The target is a plasmid stabilization protein from Myxococcota.

Target sequence: MRVVVLDEADAELTAAADWYEQEREGLGDDLLAETDRVLNAIASSPTTWPLVPGSKVVRRFLFTRFPYVAYFVIRDEHALVLAFGHTSRRPGYWRNRLK

Starting nanobody (VHH), numbered sequentially along the chain: QVQLVETGGGLVQPGGSLRLSCTASGFTFSDYSMRWVRQAPGKGLEWLSGINSGGSSTTYADSVKGRFTISRDNAKNTLYLQMNSLQPDDTAVYFCAAYPSYKPFEIGSSNSKHYWGQGTQVTVSS

The predicted pose of the binder on its target:
């Protein structure tokens, strides 16, 4: 299945990668490499990942090496990534990105 | 064949301004996030600023925040850096770099290459 990333999610990822690269050379690249694995996993099996508690439509994918979560929904022709959120963010902060 | 070409460098007095441009070819510019990086004489690379593929998010190093402004024009395949209040410590070679965006993504697409320009010299001296 094709994966589409919202502008807001792309912006979050860009900022996170830049922040990690400033902390240590190569960490931003490591974040982007794990993002590739996450997006490929979503594309390959979009319906196998857990729903966000309290949601009937939004699913989550936890990163392994970084304190980040990919939040996404399944549309007719693609998976739509709403957010790449740091685990310390308020639950559901991305809710207004639906539609 | 990918090219990133920086222009707009030169000699400027302290307190002056310059605008750098980076023109891209050989790849879909609007699919890439962009960065400005510099290297002062005898020093390592210093990341300065980033902008996502659509231009909706910008980031800055503390050393340049408030003085430098990153922007892009995807219709012209061009990245910009407006540099104000330049000081001698800003003397460096300035590079643009392109990193893949994940905005459009398909299975088997892009762990895309990072691309670098050749650099443009900026010298701030009285």
């Amino acid at each position: 299945m094709r994966v589409v990333v919202l502008d807001e999610a792309d912006a979050e990822l860009t900022a996170a990668a830049d922040w990690y690269e400033q902390e240590r050379e190569g960490l931003g690249d490591d974040l982007l490499a794990e993002t590739d694995r996450v997006l490929n996993a979503i594309a390959s099996s979009p319906t196998t990942w857990p729903l966000v508690p309290g949601s009937k439509v939004v699913r989550r994918f936890l990163f392994t090496r970084f304190p980040y979560v990919a939040y996404f929904v399944i549309r007719d022709e693609h998976a739509l990534v709403l957010a790449f959120g740091h685990t310390s963010r308020r639950p559901g902060y991305w809710r207004n990105r639906l539609k | 064949q990918v090219q990133l070409v920086e222009t707009g460098g030169g000699l400027v007095q302290p307190g002056g301004s310059l605008r750098l441009s980076c023109t891209a070819s050989g790849f879909t510019f609007s699919d890439y996030s962009m960065r400005w990086v510099r290297q002062a004489p005898g020093k390592g690379l210093e990341w300065l600023s980033g902008i996502n593929s659509g231009g909706s998010s910008t980031t800055y190093a503390d050393s340049v925040k408030g003085r430098f402004t990153i922007s892009r024009d995807n219709a012209k395949n061009t990245l910009y850096l407006q540099m104000n209040s330049l000081q001698p410590d800003d003397t460096a070679v300035y590079f643009c770099a392109a990193y893949p965006s994940y905005k459009p993504f398909e299975i088997g697409s892009s762990n895309s290459k990072h691309y670098w320009g050749q650099g443009t010299q900026v010298t701030v001296s009285s």

All structures and binding changes described here are computed predictions, not measurements.

The first candidate is S33Y in CDR1, where the binder's Ser33 only grazes target Thr14. With S33Y applied, predicted binding is enhanced, and the mutation is carried forward. Tyr33 rests against target Thr14 and Asp18 and hydrogen-bonds to Asp18, while binder Arg35 gains a salt bridge to target Asp29. The larger side chain probably spans a gap that serine leaves open, outweighing the hydrogen bonds lost at binder Ser101 and Phe105.

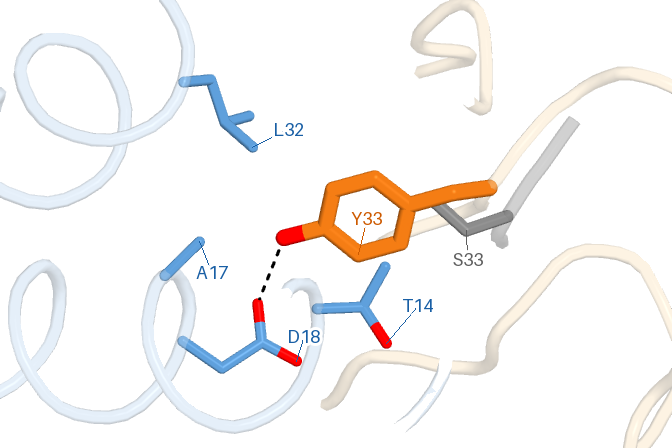
S33Y near target Thr14, Ala17, Asp18 and Leu32, with the old side chain gray, the new one orange and target residues blue. Here and below, any dashes link polar atoms that lie close in one sampled model; the discussion ignores those that don't recur across predictions.

Y99R+F105W alters CDR3, where Tyr99 lightly touches target Asp29 and Leu32, and Phe105 lies against target Val3, Leu39 and Asn40. If we introduce the pair, the model predicts far looser binding than with S33Y alone. It cannot place the binder reliably, so there are no new contacts to read, and either mutation could be responsible.

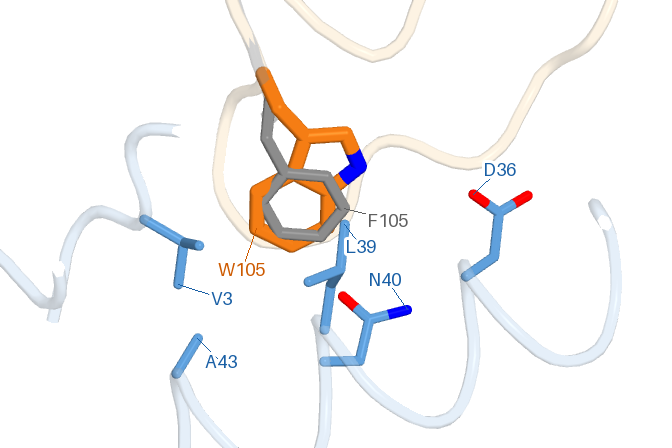
F105W beside target Val3, Leu39 and Asn40.

Y99R+K103S combines the same arginine with a change at binder Lys103, which runs along target Val5, Leu6 and Asp10 and forms a salt bridge with Asp7. This is predicted to be a far poorer binder than the best design so far, with no dependable bound structure. Suspicion falls on the recurring Y99R, though this pair cannot isolate it.

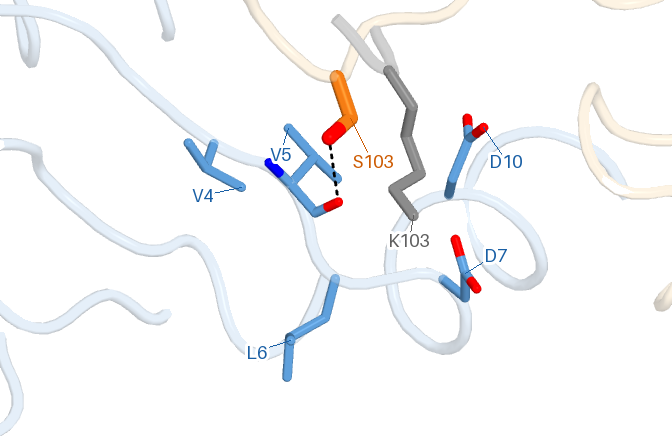
K103S beside target Val5, Leu6, Asp7 and Asp10.

In T59I+F105P, CDR2 gives up Thr59, which touches target Ala15 and hydrogen-bonds to Asp18, and CDR3 gives up the ring on target Val3 and Leu39. Introducing both is expected to lower binding sharply. The binder's placement is uncertain, but isoleucine lacks threonine's hydroxyl, and proline shrinks the side chain while constraining the backbone, so both are plausible costs.

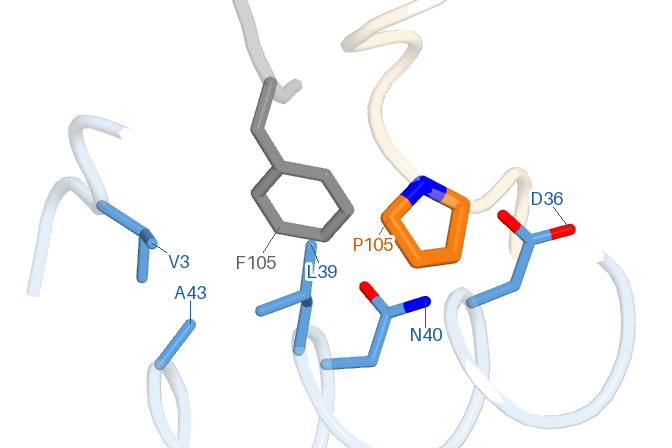
F105P laid onto the earlier design's pose, near target Val3, Leu39 and Asn40.

N52M+Y102R replaces binder Asn52, which skims target Asp10, Ala11 and Thr14, and binder Tyr102. That tyrosine nestles among target Val5, Leu13, Thr35 and Leu39, hydrogen-bonding to Asp36 and the backbone of Leu32. With these mutations applied, computed binding is greatly reduced, and no convincing complex emerges. A charge in such nonpolar surroundings is the likelier problem, although N52M may contribute.

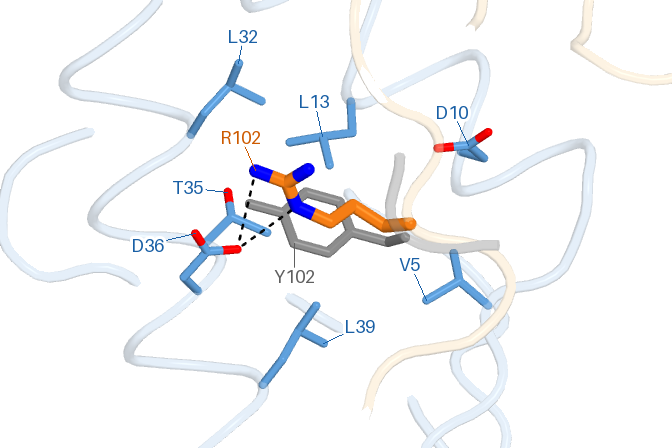
Y102R among target Val5, Leu13, Leu32, Asp36 and Leu39.

F105I+S109L changes binder Phe105, on the target's Val3 and Leu39 patch, and binder Ser109, whose backbone hydrogen-bonds to target Asn40. If we make these changes, we see much looser predicted binding and no settled orientation. Isoleucine may be the wrong shape despite being hydrophobic, or leucine may disturb the loop.

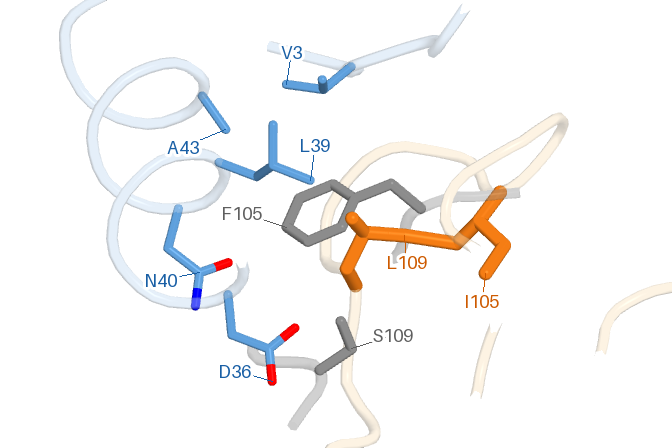
F105I+S109L near target Val3, Asp36, Leu39 and Asn40.

Y99R now comes alone, replacing the binder tyrosine that brushes target Asp29 and Leu32. The prediction is a far poorer binder than the best design so far, which remains the S33Y design. No trustworthy complex forms, so this mutation suffices to account for the earlier pairs containing it, without clearing its partners. Tyrosine's faint contacts do not explain so large a loss; its ring may help hold CDR3 in shape.

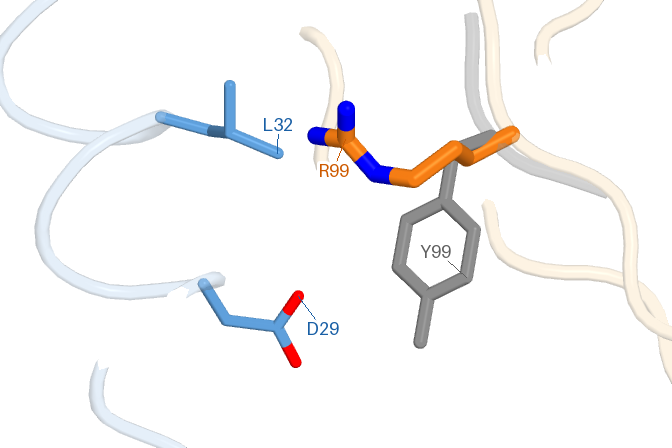
Y99R beside target Asp29 and Leu32.

G50E+Y102I changes Gly50 in CDR2, just within reach of target Asp18, and the Tyr102 ring lodged by target Leu13, Asp36 and Leu39. Introducing them lowers modelled binding steeply and leaves the docking unresolved. Glutamate could crowd and repel target Asp18, while isoleucine cannot reproduce the hydrogen bonds of a tyrosine hydroxyl.

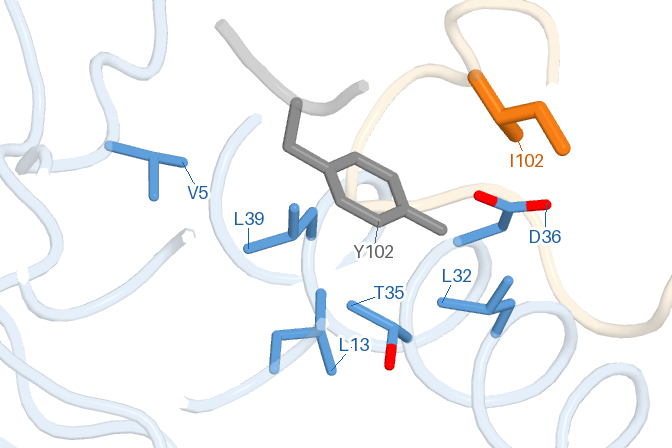
Y102I laid onto the earlier design's pose, among target Leu13, Leu32, Asp36 and Leu39.

S57N+S109D replaces binder Ser57, which sits against target Ala11, and binder Ser109, with its backbone bond to target Asn40. With the pair applied, predicted binding is reduced. Asn57 keeps the Ala11 contact, but Asp109 loses the hydrogen bond and only brushes target Asp36 and Asn40. New CDR3 contacts with target Arg2 and Val3 do not compensate, perhaps because the added carboxylate is unwelcome near Asp36.

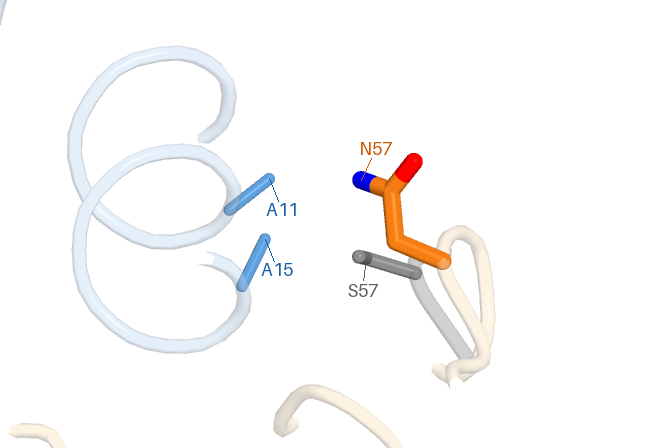
S57N beside target Ala11 and Ala15.

K103S+P104V removes the binder lysine that lies along target Val5, Leu6 and Asp10 and pairs with Asp7, together with a proline that has no lasting target contact. If we introduce both, the model gives tighter binding, and they join S33Y in the best design so far. Ser103 hydrogen-bonds to target Asp7, and Val104 still makes no steady contact. Binder Ser101 and the Tyr102 backbone gain hydrogen bonds to target Asp10, suggesting that the loop seats better. Neither mutation can take sole credit, but the salt bridge is dispensable in this setting.

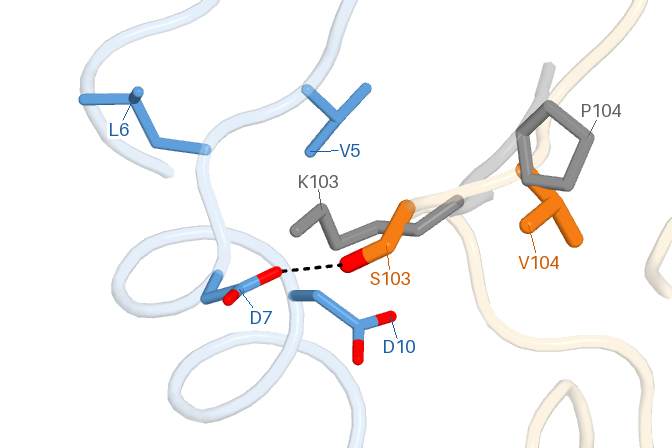
K103S+P104V near target Val5, Leu6, Asp7 and Asp10.

Y99R+I107G acts on this updated binder, in which Tyr99 hydrogen-bonds to target Asp29 and leans on Leu32, while Ile107 covers target Ala43. It is computed to be a far poorer binder than the best design so far. Arg99 still meets Leu32 but makes no bond to Asp29, despite their opposite charges, and Gly107 leaves Ala43 for a glancing touch on target Asn40. Binder Arg35 also loses its hold on target Ala17, Asp18 and Glu21, possibly unsettled by another positive charge nearby.

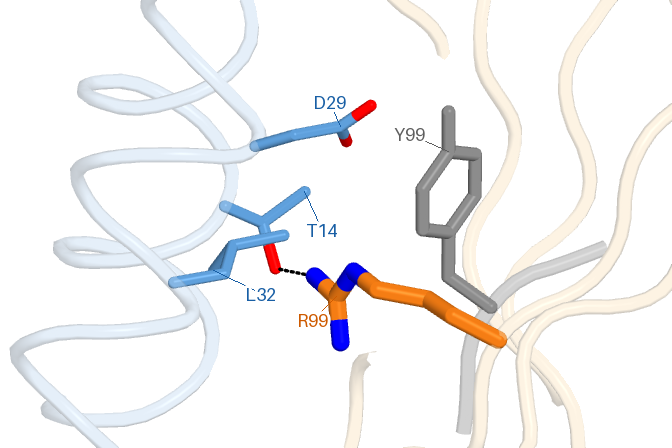
Y99R near target Thr14, Asp29 and Leu32.

R35Y+S101R replaces binder Arg35, which forms salt bridges with target Asp18 and Asp29, touches Glu21 and bonds to the Ala17 backbone. It also replaces binder Ser101, the hydrogen-bond partner of target Asp10. Introducing the pair is predicted to lower binding drastically, with no credible bound arrangement. Lost charge pairing at position 35 and excess bulk at 101 are both reasonable explanations.

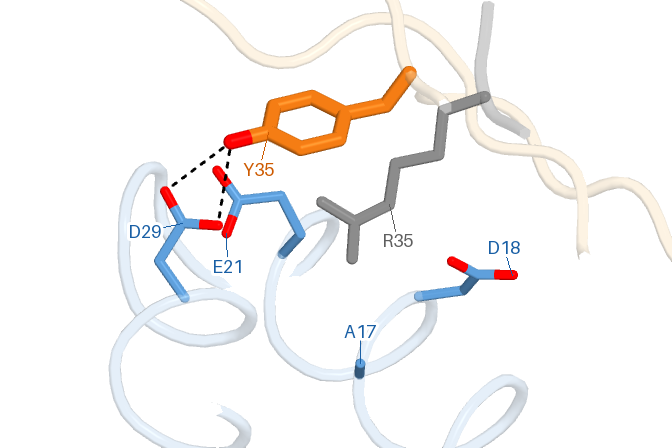
R35Y among target Ala17, Asp18, Glu21 and Asp29.

S101T+S110T adds a methyl group to each of two CDR3 serines, which hydrogen-bond to target Asp10 and Asp36 respectively. With these applied, expected binding is reduced. Both threonines lose those bonds and keep only marginal contact, and binder Phe105 slips off target Val3. Keeping a hydroxyl seems insufficient, perhaps because branching changes where it can point.

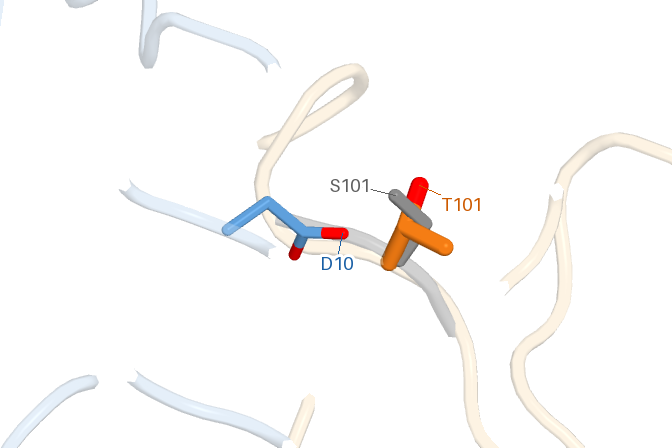
S101T beside target Asp10.

Y99M+Y102N removes the binder tyrosine at target Asp29 and Leu32 and the one seated among target Leu13, Leu32, Asp36 and Leu39. If we exchange both, predicted binding becomes far looser, and the complex is too uncertain to interpret. Asparagine is probably too short and polar to fill the Tyr102 site, and methionine has no hydroxyl to offer Asp29.

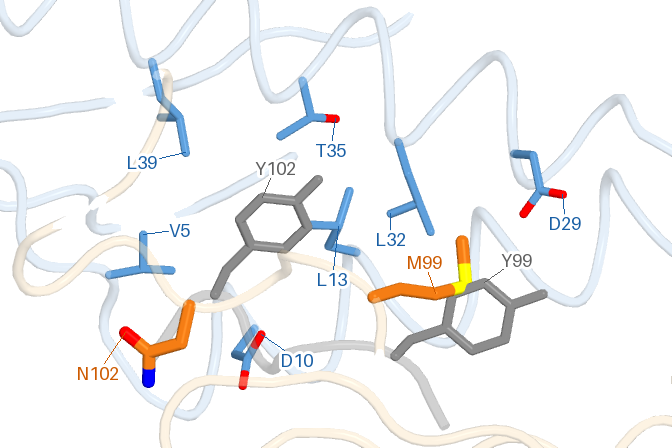
Y99M+Y102N near target Leu13, Asp29, Leu32 and Leu39.

R35K+I107P changes the binder arginine that links target Asp18 and Asp29, and the isoleucine on target Ala43. This is predicted to be a better binder than the best design so far, and both mutations are kept. Lys35 retains only the Asp29 salt bridge, and Pro107 still covers Ala43. Binder Tyr33 re-engages target Asp18, and binder Tyr99 trades its Asp29 bond for contact with target Thr14, while contacts with target Ala15 and Val5 lapse. Lysine may leave its neighbours more room and proline may stiffen the loop usefully, but their shares cannot be separated.

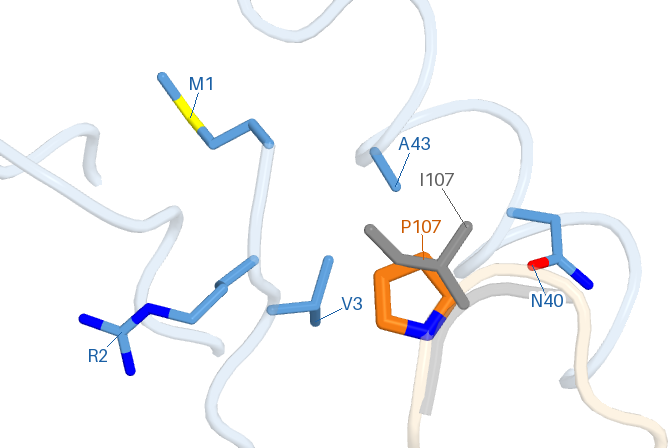
I107P near target Val3, Asn40 and Ala43.

S101E+E106D alters binder Ser101, bonded to target Asp10, and binder Glu106, which scarcely reaches target Asn40. Introducing them lowers computed binding severely, and the model finds no clear docking. The simplest inference is that Glu101 crowds and repels Asp10, though an effect of E106D is not excluded.

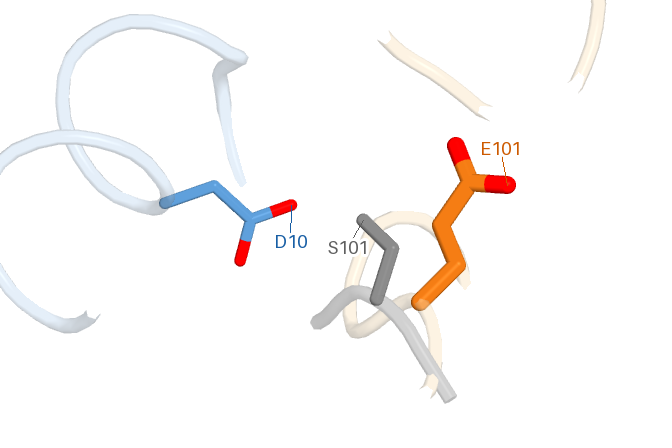
S101E beside target Asp10.

Y99E+F105T replaces the binder rings resting on target Thr14 and Leu32 and on target Val3 and Leu39. With both applied, predicted binding is greatly reduced, and the best design so far stands. The bound geometry is again unreliable. Both mutations shed nonpolar surface, and glutamate would add negative charge near target Asp29, any of which might explain the loss.

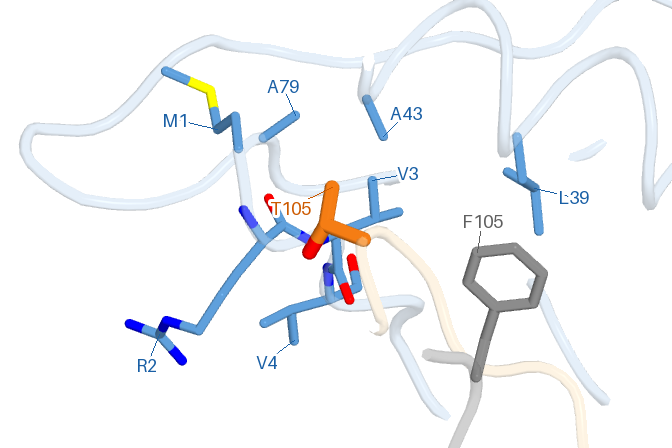
F105T laid onto the earlier design's pose, near target Val3, Leu39 and Ala43.

The best design overall is S33Y+R35K+K103S+P104V+I107P. It is predicted to bind far better than the starting nanobody, and its interface is modelled with confidence.

Final sequence: QVQLVETGGGLVQPGGSLRLSCTASGFTFSDYYMKWVRQAPGKGLEWLSGINSGGSSTTYADSVKGRFTISRDNAKNTLYLQMNSLQPDDTAVYFCAAYPSYSVFEPGSSNSKHYWGQGTQVTVSS

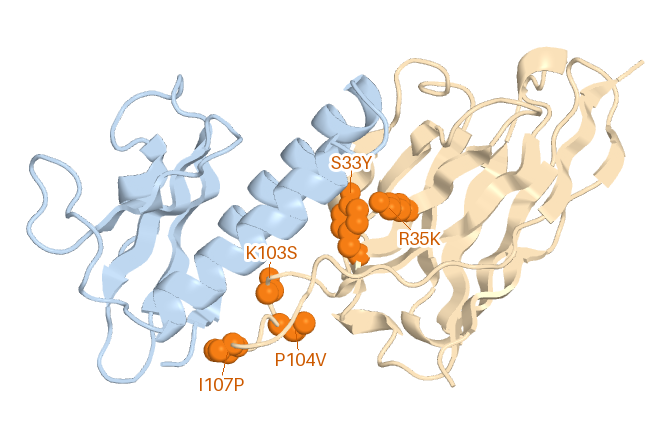
The whole final complex, with the target pale blue, the binder pale orange and the side chains that differ from the start as orange spheres.

The predictions favor a binder that lays aromatic rings on the target's nonpolar patches and meets its many aspartates with well-placed hydrogen-bond donors. In CDR3, that means Tyr102 among target Leu13, Leu32 and Leu39 with a bond to Asp36, Phe105 on target Val3 and Leu39, and Tyr99 on target Thr14 and Leu32. Every candidate replacing one of these fares far worse, although only Y99R is tested alone. In CDR1, a tyrosine at 33, reaching target Thr14 and Asp18, is the one gain traced to a single mutation.

Around these rings, the model favors small hydroxyl side chains: binder Ser101 for target Asp10, Ser103 for Asp7 and Thr59 for Asp18. It prefers Ser103 paired with Val104, and Lys35, facing target Asp29, paired with Pro107 on target Ala43. Framework Trp47 against target Asp18, Glu21 and Gln22, and CDR3 backbone bonds to target Asp36 and Asn40, add further support.

The predictions argue against arginine at binder position 99 and, on the weaker evidence of paired mutations, against anything larger than serine at 101 or new acidic residues at 50, 99, 101 and 109. Acidic as this surface is, no candidate that introduces an arginine improves predicted binding, so fit appears to matter more than added positive charge.